The binder covers a patch of a DUF4145 domain-containing protein from Desulfovibrio where a helix ends in a pair of lysines and runs into a short loop. The loop offers exposed backbone for hydrogen bonding, and neighbouring helices add a largely hydrophobic surface.

Target sequence: MLDEKKQPYFIIFGCRSVLEAAVRQLGGEGKSLYDRIDNLYKKGVITASLKEWASIIRRAGNEAAHDMEGSPDEAGELVAFTRIFLQFTFELPDIISRTRVARG

Starting antibody Fv: VH: QVQLQQSGPRLVRPSQTLSLTCAISGDSVTTSSVWWSWIRQSPSRGLEWLGRTSYDSSWYNDYAVSVKSRITVNPDTSRNQFTLQLNSVTPEDTALYYCARSDITGGTNDFDYWGQGTLVTVSS VL: QSALTQPASVSGSPGQSITISCTGTSSDIGLIDHVTWYQQHPDKAPKVLLYYVIFRASGVSSRFSGSKSGNTASLTISGLQAEDQADYHCSSLDSKFLIVFGGGTKLTVL

Predicted starting complex, target first:
Amino acid sequence: MLDEKKQPYFIIFGCRSVLEAAVRQLGGEGKSLYDRIDNLYKKGVITASLKEWASIIRRAGNEAAHDMEGSPDEAGELVAFTRIFLQFTFELPDIISRTRVARG
Amino acid sequence: QVQLQQSGPRLVRPSQTLSLTCAISGDSVTTSSVWWSWIRQSPSRGLEWLGRTSYDSSWYNDYAVSVKSRITVNPDTSRNQFTLQLNSVTPEDTALYYCARSDITGGTNDFDYWGQGTLVTVSS
Amino acid sequence: QSALTQPASVSGSPGQSITISCTGTSSDIGLIDHVTWYQQHPDKAPKVLLYYVIFRASGVSSRFSGSKSGNTASLTISGLQAEDQADYHCSSLDSKFLIVFGGGTKLTVL
């Protein structure tokens, strides 16, 4: 398996890859992943709170890319952000639909 | 609290430029989470969003494809207002024109405050 | 032509439920959940009724509810009242996140 120093790196890389795919599907514009998420905010697609969490992407991405190592804290934050972002963008309609039906 | 007051001519001749002004009170044209839009309404087309402007470290503009070649939305920070210019108008541009505000903080594009509306007739 | 399709008119009697549809494409309503419904009484500007398909704006009666399936969003008004007589507009974002509206629906309370 991977050594302890590389496990956070692969988590960070995986999260960025998922986020890049999701943002590409939505069509956010920009040169970096952060810029594309900021563009989604400016277009009123995502909340200010969600955009503010995107600063994690800059910290985690820059460090992991340079030395193939990552902080466990930064990896954890990026996983949380990725999960919330995907829930907001792809799962919210299904959750809303199930909630309405359950009330009936 | 937030109020939008419109002004401008109600009759414009074909081929001329339609110009309307929206004065803002209770907010600033430079509030970074806010977009300032022009929207028009006619019986044949319903509501139609035309364009918008916002300030966030610099000025941003978005325009509807249908009018992009003819429209400009300009902020005026000294007077706390924004204007619509629609060039080369035709009778098809006859409509009730609104200015409106939207706050994107909540991840929405809803128009929460509207001007009183200005009915503009384009006719000879 | 409007980017989103609404019926031109709908009518109902007091106490009944009515539904107004708003149909777009896989590039707008089918793509994201930024559907807003506006109510507009004669000689007044539109006001927000629902946003994000289902959430009511502040002060809006629970008689108003929304849903979406595929490329169609729906506004349902239960317990119809005389003051519900108005024009109703839907809006969404297109694939470039520009705002698009439906053609509007005139609701008549009989």
């Amino acid at each position: 398996m991977l050594d302890e120093k590389k496990q956070p790196y692969f988590i960070i890389f995986g999260c960025r890859s998922v986020l890049e795919a999701a943002v590409r599907q939505l069509g956010g514009e920009g040169k970096s992943l952060y810029d594309r998420i900021d563009n989604l905010y400016k277009k009123g697609v995502i909340t200010a709170s969600l955009k503010e969490w995107a600063s994690i992407i800059r910290r985690a991405g820059n460090e992991a890319a340079h030395d193939m190592e990552g902080s466990p804290d930064e990896a954890g934050e990026l996983v949380a952000f990725t999960r919330i972002f995907l829930q907001f963008t792809f799962e919210l309609p299904d959750i809303i639909s199930r909630t309405r039906v359950a009330r009936g | 609290q937030v109020q939008l007051q419109q002004s401008g001519p109600r009759l414009v001749r074909p081929s001329q430029t339609l110009s309307l002004t929206c004065a803002i009170s209770g907010d600033s044209v430079t509030t970074s989470s806010v977009w300032w839009s022009w929207i028009r309404q006619s019986p044949s087309r319903g509501l139609e969003w035309l364009g918008r402007t916002s300030y966030d470290s610099s000025w941003y503009n978005d325009y509807a494809v249908s009018v992009k070649s003819r429209i400009t939305v300009n902020p005026d920070t000294s007077r706390n207002q924004f204007t619509l210019q629609l060039n080369s108008v035709t009778p098809e541009d006859t409509a009730l024109y609104y200015c409106a505000r939207s706050d994107i903080t909540g991840g929405t594009n809803d128009f929460d405050y509207w001007g009183q509306g200005t009915l503009v007739t384009v006719s000879s | 032509q409007s980017a989103l399709t609404q019926p031109a008119s709908v009518s109902g009697s007091p106490g009944q439920s009515i539904t107004i549809s708003c149909t777009g494409t896989s590039s707008d309503i089918g793509l994201i959940d930024h559907v807003t419904w506006y109510q507009q009484h004669p000689d007044k500007a539109p006001k927000v009724l629902l946003y994000y398909v289902i959430f009511r704006a502040s002060g809006v009666s629970s008689r108003f509810s929304g849903s979406k399936s595929g490329n169609t969003a729906s506004l349902t008004i239960s317990g119809l009242q005389a003051e519900d007589q108005a024009d109703y507009h839907c809006s969404s974002l297109d694939s470039k996140f520009l705002i698009v509206f439906g053609g509007g629906t005139k609701l008549t309370v009989l």

All structures and binding outcomes described here come from computational prediction, not measurement. Numbering is sequential along each chain and follows no antibody scheme. Each mutant is built on the running best, initially the starting design, and compared with it. Its edits carry forward only if it takes over that role.

The first mutant combines heavy-chain D56T with light-chain I32L and Y52I. D56, in CDR-H2, forms a salt bridge with target K42, while I32 grazes target L26 and Y52 grazes target V45 and F88. Predicted binding is reduced, and no reliable pose emerges. Losing the charge pair is a plausible cause, although the three edits cannot be separated.

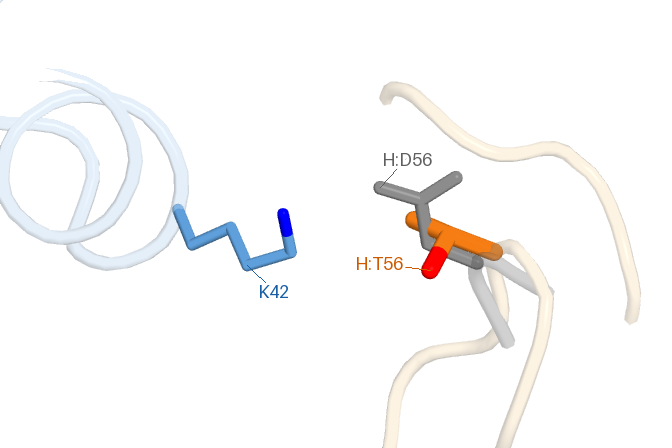
Heavy-chain D56T is overlaid on the earlier pose beside target K42, with the old side chain gray, the new one orange and the target blue. These views use one predicted model apiece and draw its polar contacts as dashes; a bond that most other predictions lack is treated as absent in the text.

Next come heavy-chain S54L and T105S. S54 has no consistent target contact, and T105, in CDR-H3, shares a backbone-to-backbone hydrogen bond with target A48. This mutant is a better predicted binder and becomes the running best. L54 lies against target K42 and S105 keeps the A48 bond, though heavy-chain N109 loses its bond to target G44. Leucine may help by covering the hydrocarbon stem of the lysine, but neither edit is tested alone.

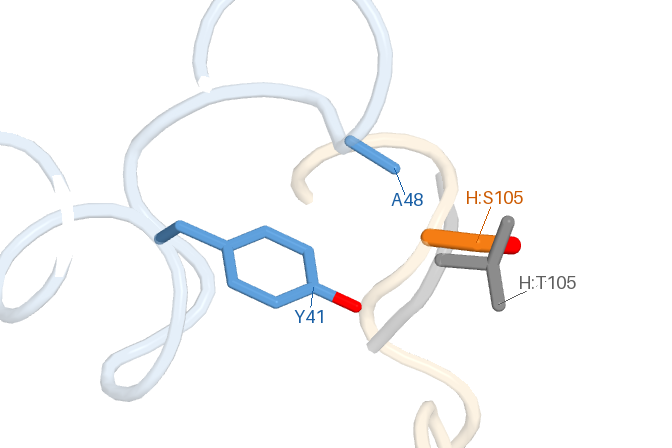
Heavy-chain T105S is shown with target Y41 and A48.

Heavy-chain G107I and N109D are tried with light-chain I54F. G107 skims the target loop from G44 to T47, N109 hydrogen-bonds to the backbone of target K43 and rests on G44, and I54 currently has no stable partner. Predicted affinity falls sharply. The pose is unresolved, but isoleucine may crowd the loop, and aspartate cannot donate a side-chain hydrogen bond as asparagine can.

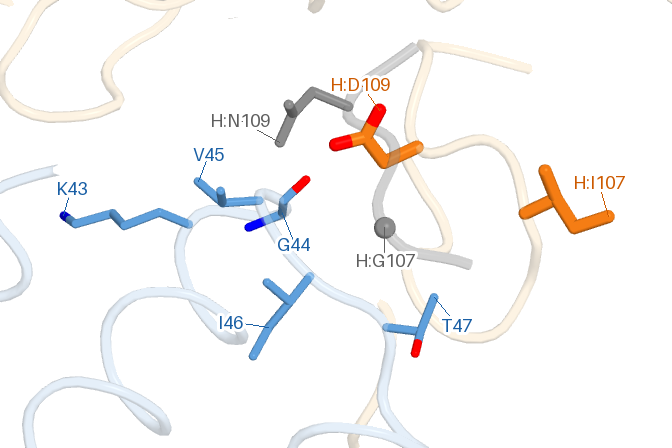
Heavy-chain G107I and N109D are overlaid on the earlier pose along target K43 to T47.

Light-chain H34Y changes a CDR-L1 histidine that hydrogen-bonds to the backbone of target G44 and V45 and lies against V45. The mutant underperforms in silico and has no dependable pose. Tyrosine is longer and lacks the ring nitrogens, so it probably cannot reproduce those bonds.

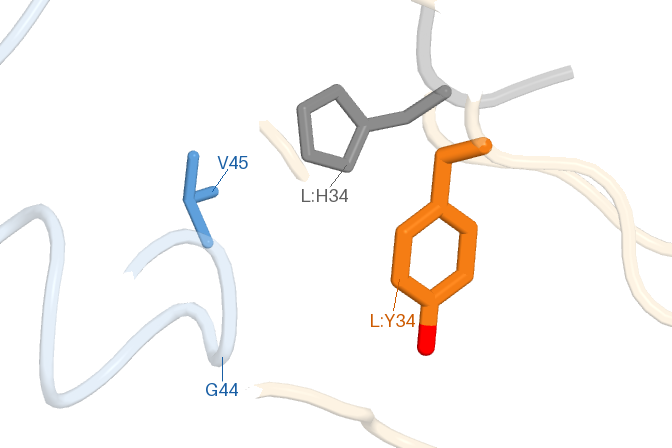
Light-chain H34Y appears beside target G44 and V45.

Heavy-chain R52W, G107A and T108L come together. R52 sits near the like charge of target K43, while G107 brushes the target loop and T108 brushes its G44. The predicted effect is strongly negative. There are no trustworthy new contacts to inspect, but each edit adds bulk, so crowding is one possible explanation.

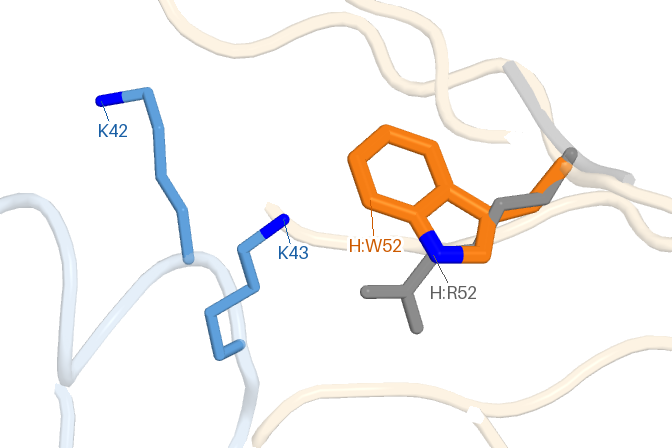
Heavy-chain R52W is placed on the earlier pose near target K42 and K43.

Another mutant joins heavy-chain Y60E and N109D to light-chain L93F. Y60 lies against target K42, N109 bonds to the target K43 backbone, and L93 lightly touches target K43 and V45. It is a much poorer predicted binder, with no settled pose. Acids might seem to suit a pair of lysines, but any attraction may be outweighed by losing an aromatic surface and a hydrogen-bond donor.

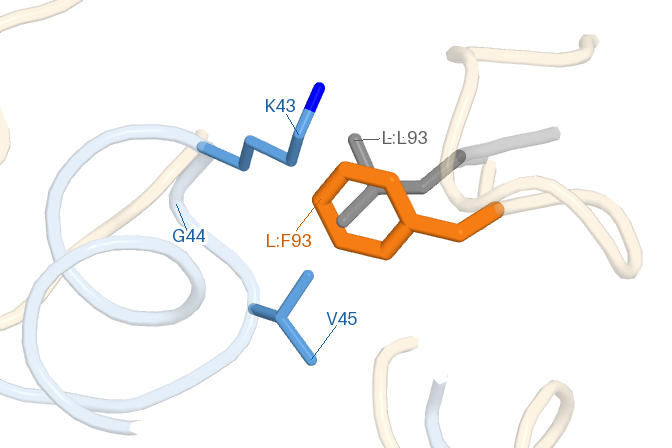
Light-chain L93F is shown with target K43, G44 and V45.

Heavy-chain S105N and G107Q alter the serine whose backbone bonds to target A48 and the glycine that skirts the target loop. Predicted binding is greatly reduced. The pose is uncertain, but larger side chains may disturb the shape of CDR-H3, particularly since glycine allows backbone angles that other residues resist.

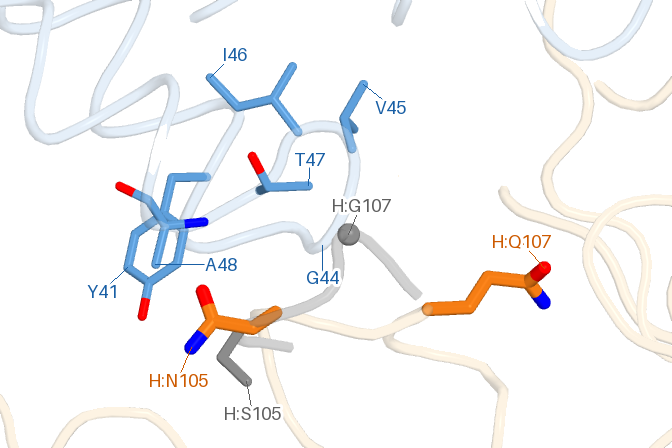
Heavy-chain S105N and G107Q are overlaid on the earlier pose with target Y41 and G44 to A48.

Heavy-chain I104G and N109G are combined with light-chain H34A. I104 covers target Y41, K42 and G44, while N109 and H34 bond to the target backbone between K43 and V45. Predicted affinity falls, and the antibody cannot be placed reliably. Trimming these side chains presumably costs both packing and hydrogen bonds.

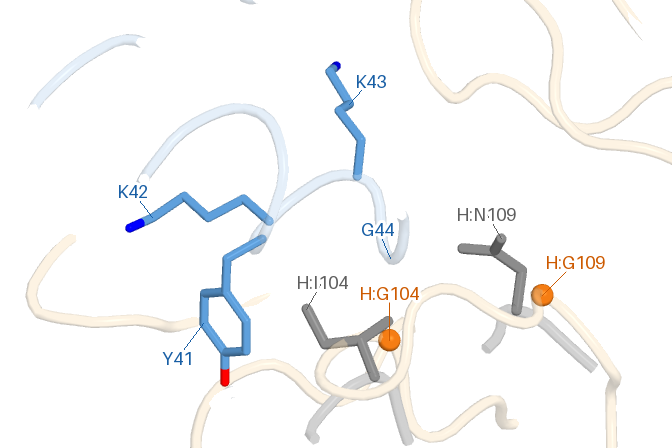
Heavy-chain I104G and N109G are placed on the earlier pose beside target Y41 to G44.

Heavy-chain R52D reverses the positive charge that sits close to target K43. This mutant underperforms by a wide margin in silico and gives no clear pose. The contacts do not explain this, since the edit should relieve repulsion. Perhaps arginine supports the antibody's own loops or balances the acidic heavy-chain D56 and D62.

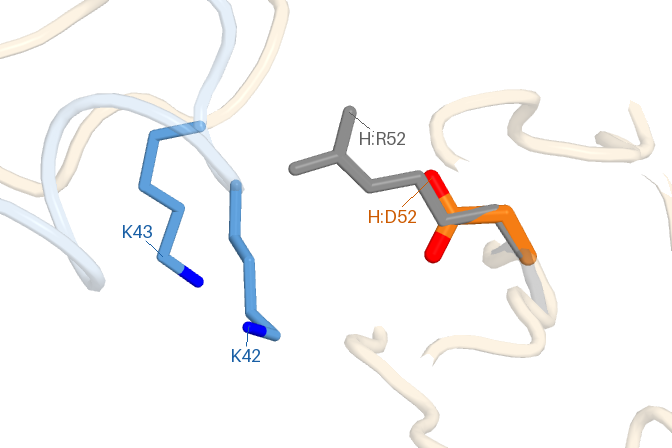
Heavy-chain R52D is overlaid on the earlier pose near target K42 and K43.

Heavy-chain T108S removes a methyl group from a residue that only grazes target G44. Predicted binding is essentially unchanged, so the edit is not kept. S108 makes a backbone-to-backbone hydrogen bond with target G44, and heavy-chain N109 regains its bond there. Added hydrogen bonds may yield little because they replace bonds to water.

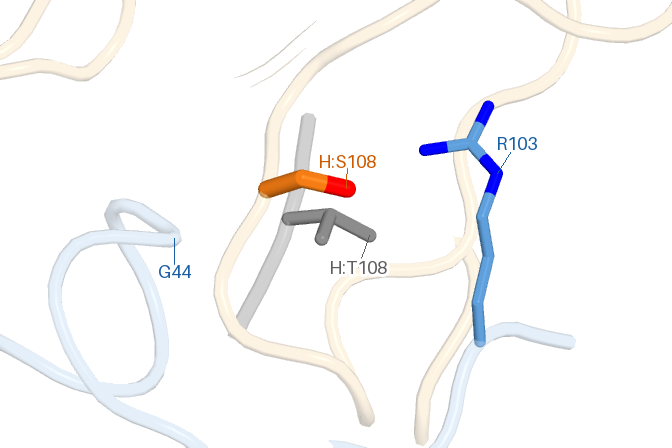
Heavy-chain T108S appears with target G44 and R103.

Heavy-chain S33N, R52G and G106Y span all three heavy-chain CDRs. S33 has a glancing contact with target Y41, R52 neighbours target K43, and G106 just reaches target T47. Predicted affinity falls steeply, leaving no credible pose. The result fits a need for the arginine, though the other edits may also contribute.

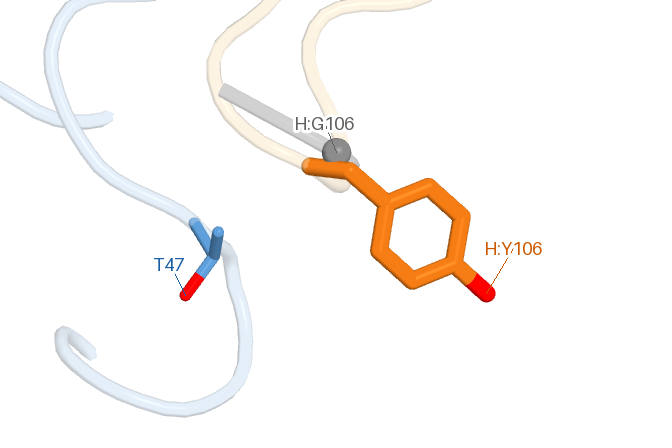
Heavy-chain G106Y is placed on the earlier pose beside target T47.

Light-chain I32L and R56W change a residue that brushes target L26 and one with no lasting target contact. The predicted effect is about neutral, and the running best stands. L32 now rests on target V45, and W56 on target A102 and R103. The latter pair lies at the end of the target chain, where mobility may make contact worth little.

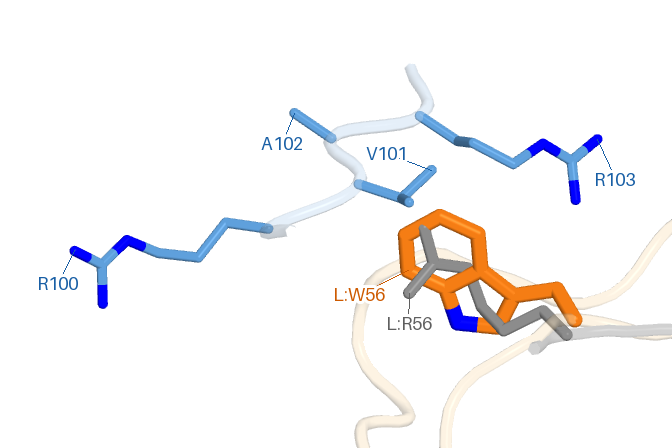
Light-chain R56W is shown with target R100 to R103.

Heavy-chain N109E replaces the amide that bonds to the backbone of target K43 and lies against G44. The mutant is a poorer predicted binder, and its pose is undetermined. Glutamate is longer and cannot donate a side-chain hydrogen bond, which probably makes it a poor partner for backbone carbonyls.

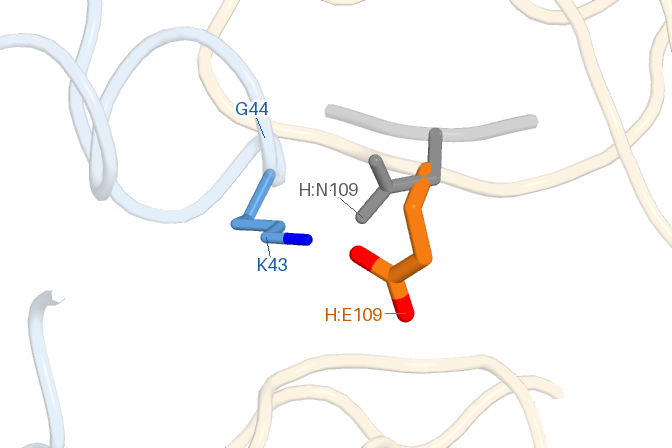
Heavy-chain N109E appears beside target K43 and G44.

Heavy-chain I104M is paired with light-chain H34Y. I104 sits against target Y41, K42 and G44, and H34 bonds to the target loop's backbone. Predicted binding is severely reduced, with no reliable pose. Because H34Y alone costs less, methionine appears to add a penalty in this setting, perhaps because it is more flexible than branched isoleucine.

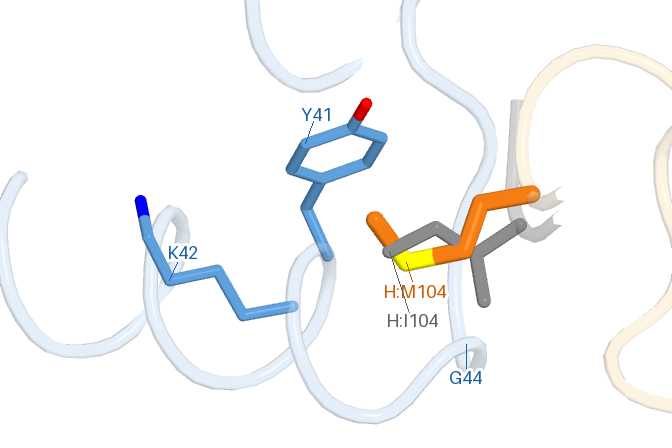
Heavy-chain I104M is overlaid on the earlier pose with target Y41, K42 and G44.

Light-chain F97L changes a CDR-L3 ring that contacts target L26, L40, K43 and V45. Predicted affinity rises substantially, and this mutant becomes the running best. L97 keeps only the K43 and V45 contacts, but heavy-chain T108 and N109 gain hydrogen bonds to the target G44 backbone, and light-chain I32 settles against target V45. The smaller side chain may let both chains sit closer around the loop.

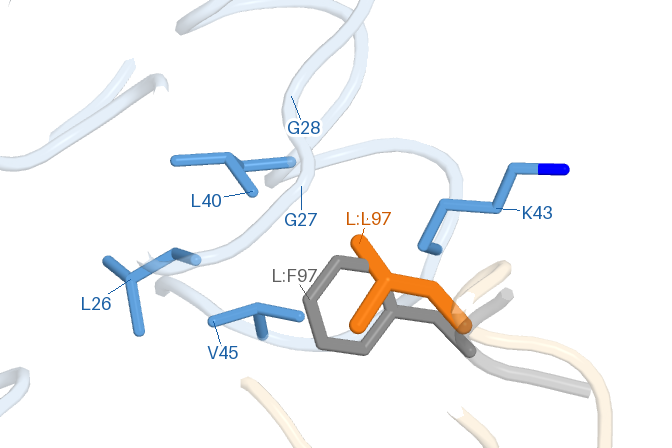
Light-chain F97L is shown among target L26, G27, G28, L40, K43 and V45.

Heavy-chain Y60S, G107P and T108I follow. Y60 lies on target K42, G107 skims the target loop, and T108 now has a backbone bond to target G44. The predicted effect is heavily negative. No pose is secure enough to assign a cause, but serine gives up the ring's packing and proline may distort CDR-H3.

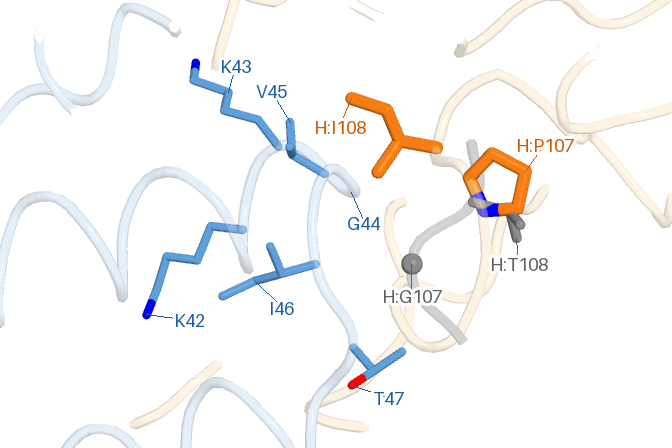
Heavy-chain G107P and T108I are placed on the earlier pose along target K42 to T47.

Heavy-chain S105F puts an aromatic ring on the residue whose backbone bonds to target A48. The result is a far poorer predicted binder without a clear pose. A backbone bond requires close approach, and there is probably too little room here for phenylalanine.

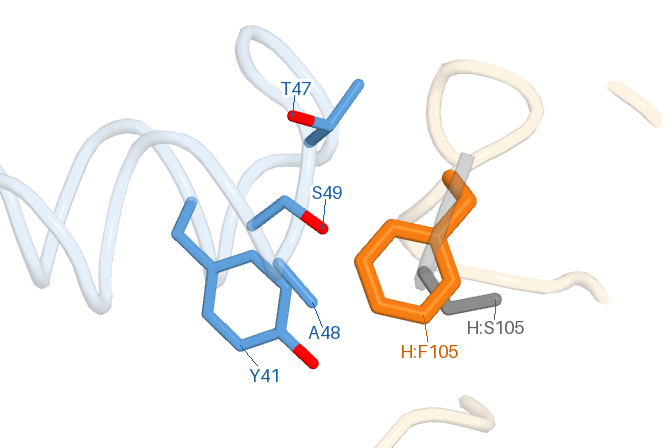
Heavy-chain S105F is overlaid on the earlier pose near target Y41, T47, A48 and S49.

Heavy-chain S105T restores the starting threonine, alongside light-chain Y52F and F55S in CDR-L2. S105 bonds to target A48, Y52 now bonds to the target F88 backbone and contacts L92 and P93, and F55 rests on target I96. The mutant outperforms the running best in silico and replaces it. T105 keeps the A48 bond, F52 nestles against target F88, L92 and I96, and S55 only grazes I96. Light-chain V53 gains contact with target P93, while heavy-chain T108 and N109 lose their bonds to target G44 and K43, respectively. A ring without a hydroxyl may suit this hydrophobic surface, but no single edit can be credited.

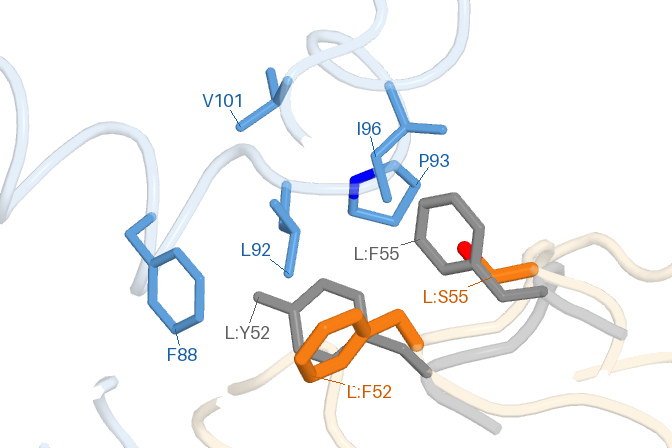
Light-chain Y52F and F55S appear with target F88, L92, P93, I96 and V101.

That mutant is the best design overall: VH: QVQLQQSGPRLVRPSQTLSLTCAISGDSVTTSSVWWSWIRQSPSRGLEWLGRTLYDSSWYNDYAVSVKSRITVNPDTSRNQFTLQLNSVTPEDTALYYCARSDITGGTNDFDYWGQGTLVTVSS VL: QSALTQPASVSGSPGQSITISCTGTSSDIGLIDHVTWYQQHPDKAPKVLLYFVISRASGVSSRFSGSKSGNTASLTISGLQAEDQADYHCSSLDSKLLIVFGGGTKLTVL

It differs from the start by heavy-chain S54L and light-chain Y52F, F55S and F97L. It is a far better predicted binder than the starting design, though confidence in its modelled interface is only moderate.

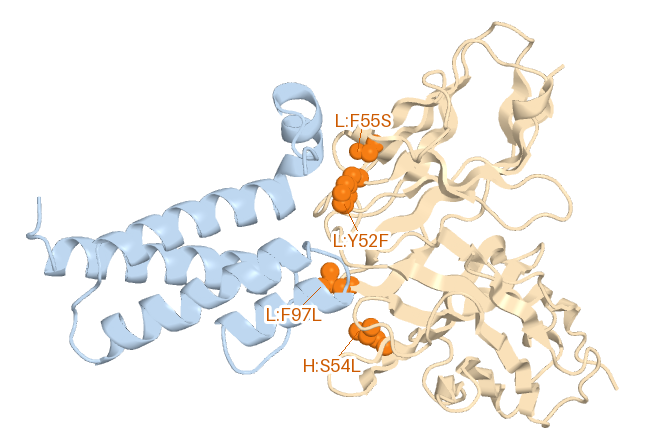
The whole final complex has the target in pale blue and the binder in pale orange, with side chains that differ from the start as orange spheres.

The predictions favor a binder that surrounds the target's two lysines and fits closely against the loop after them. Target K42 is enclosed by the aromatic and aliphatic side chains of heavy-chain W35, L54 and Y60 and paired with acidic D56, while heavy-chain D62 pairs with target K43. The loop's backbone takes hydrogen bonds from compact polar side chains, heavy-chain N109 and light-chain H34. Beside them, the favored heavy-chain residues are isoleucine at 104, serine or threonine at 105 and 108, and glycine at 107. On the light chain, leucine is clearly preferred to phenylalanine at 97, and hydrophobic F52, V53 and I54 cover the surface formed by target F88, L92, P93 and I96.

The predictions disfavor a large ring at heavy-chain 105, an acid at heavy-chain 109 and tyrosine at light-chain 34. Every mutant that replaces heavy-chain G107 is a much poorer predicted binder, although each also carries other edits. Heavy-chain R52 looks best left in place, despite the positive charge facing it on the target.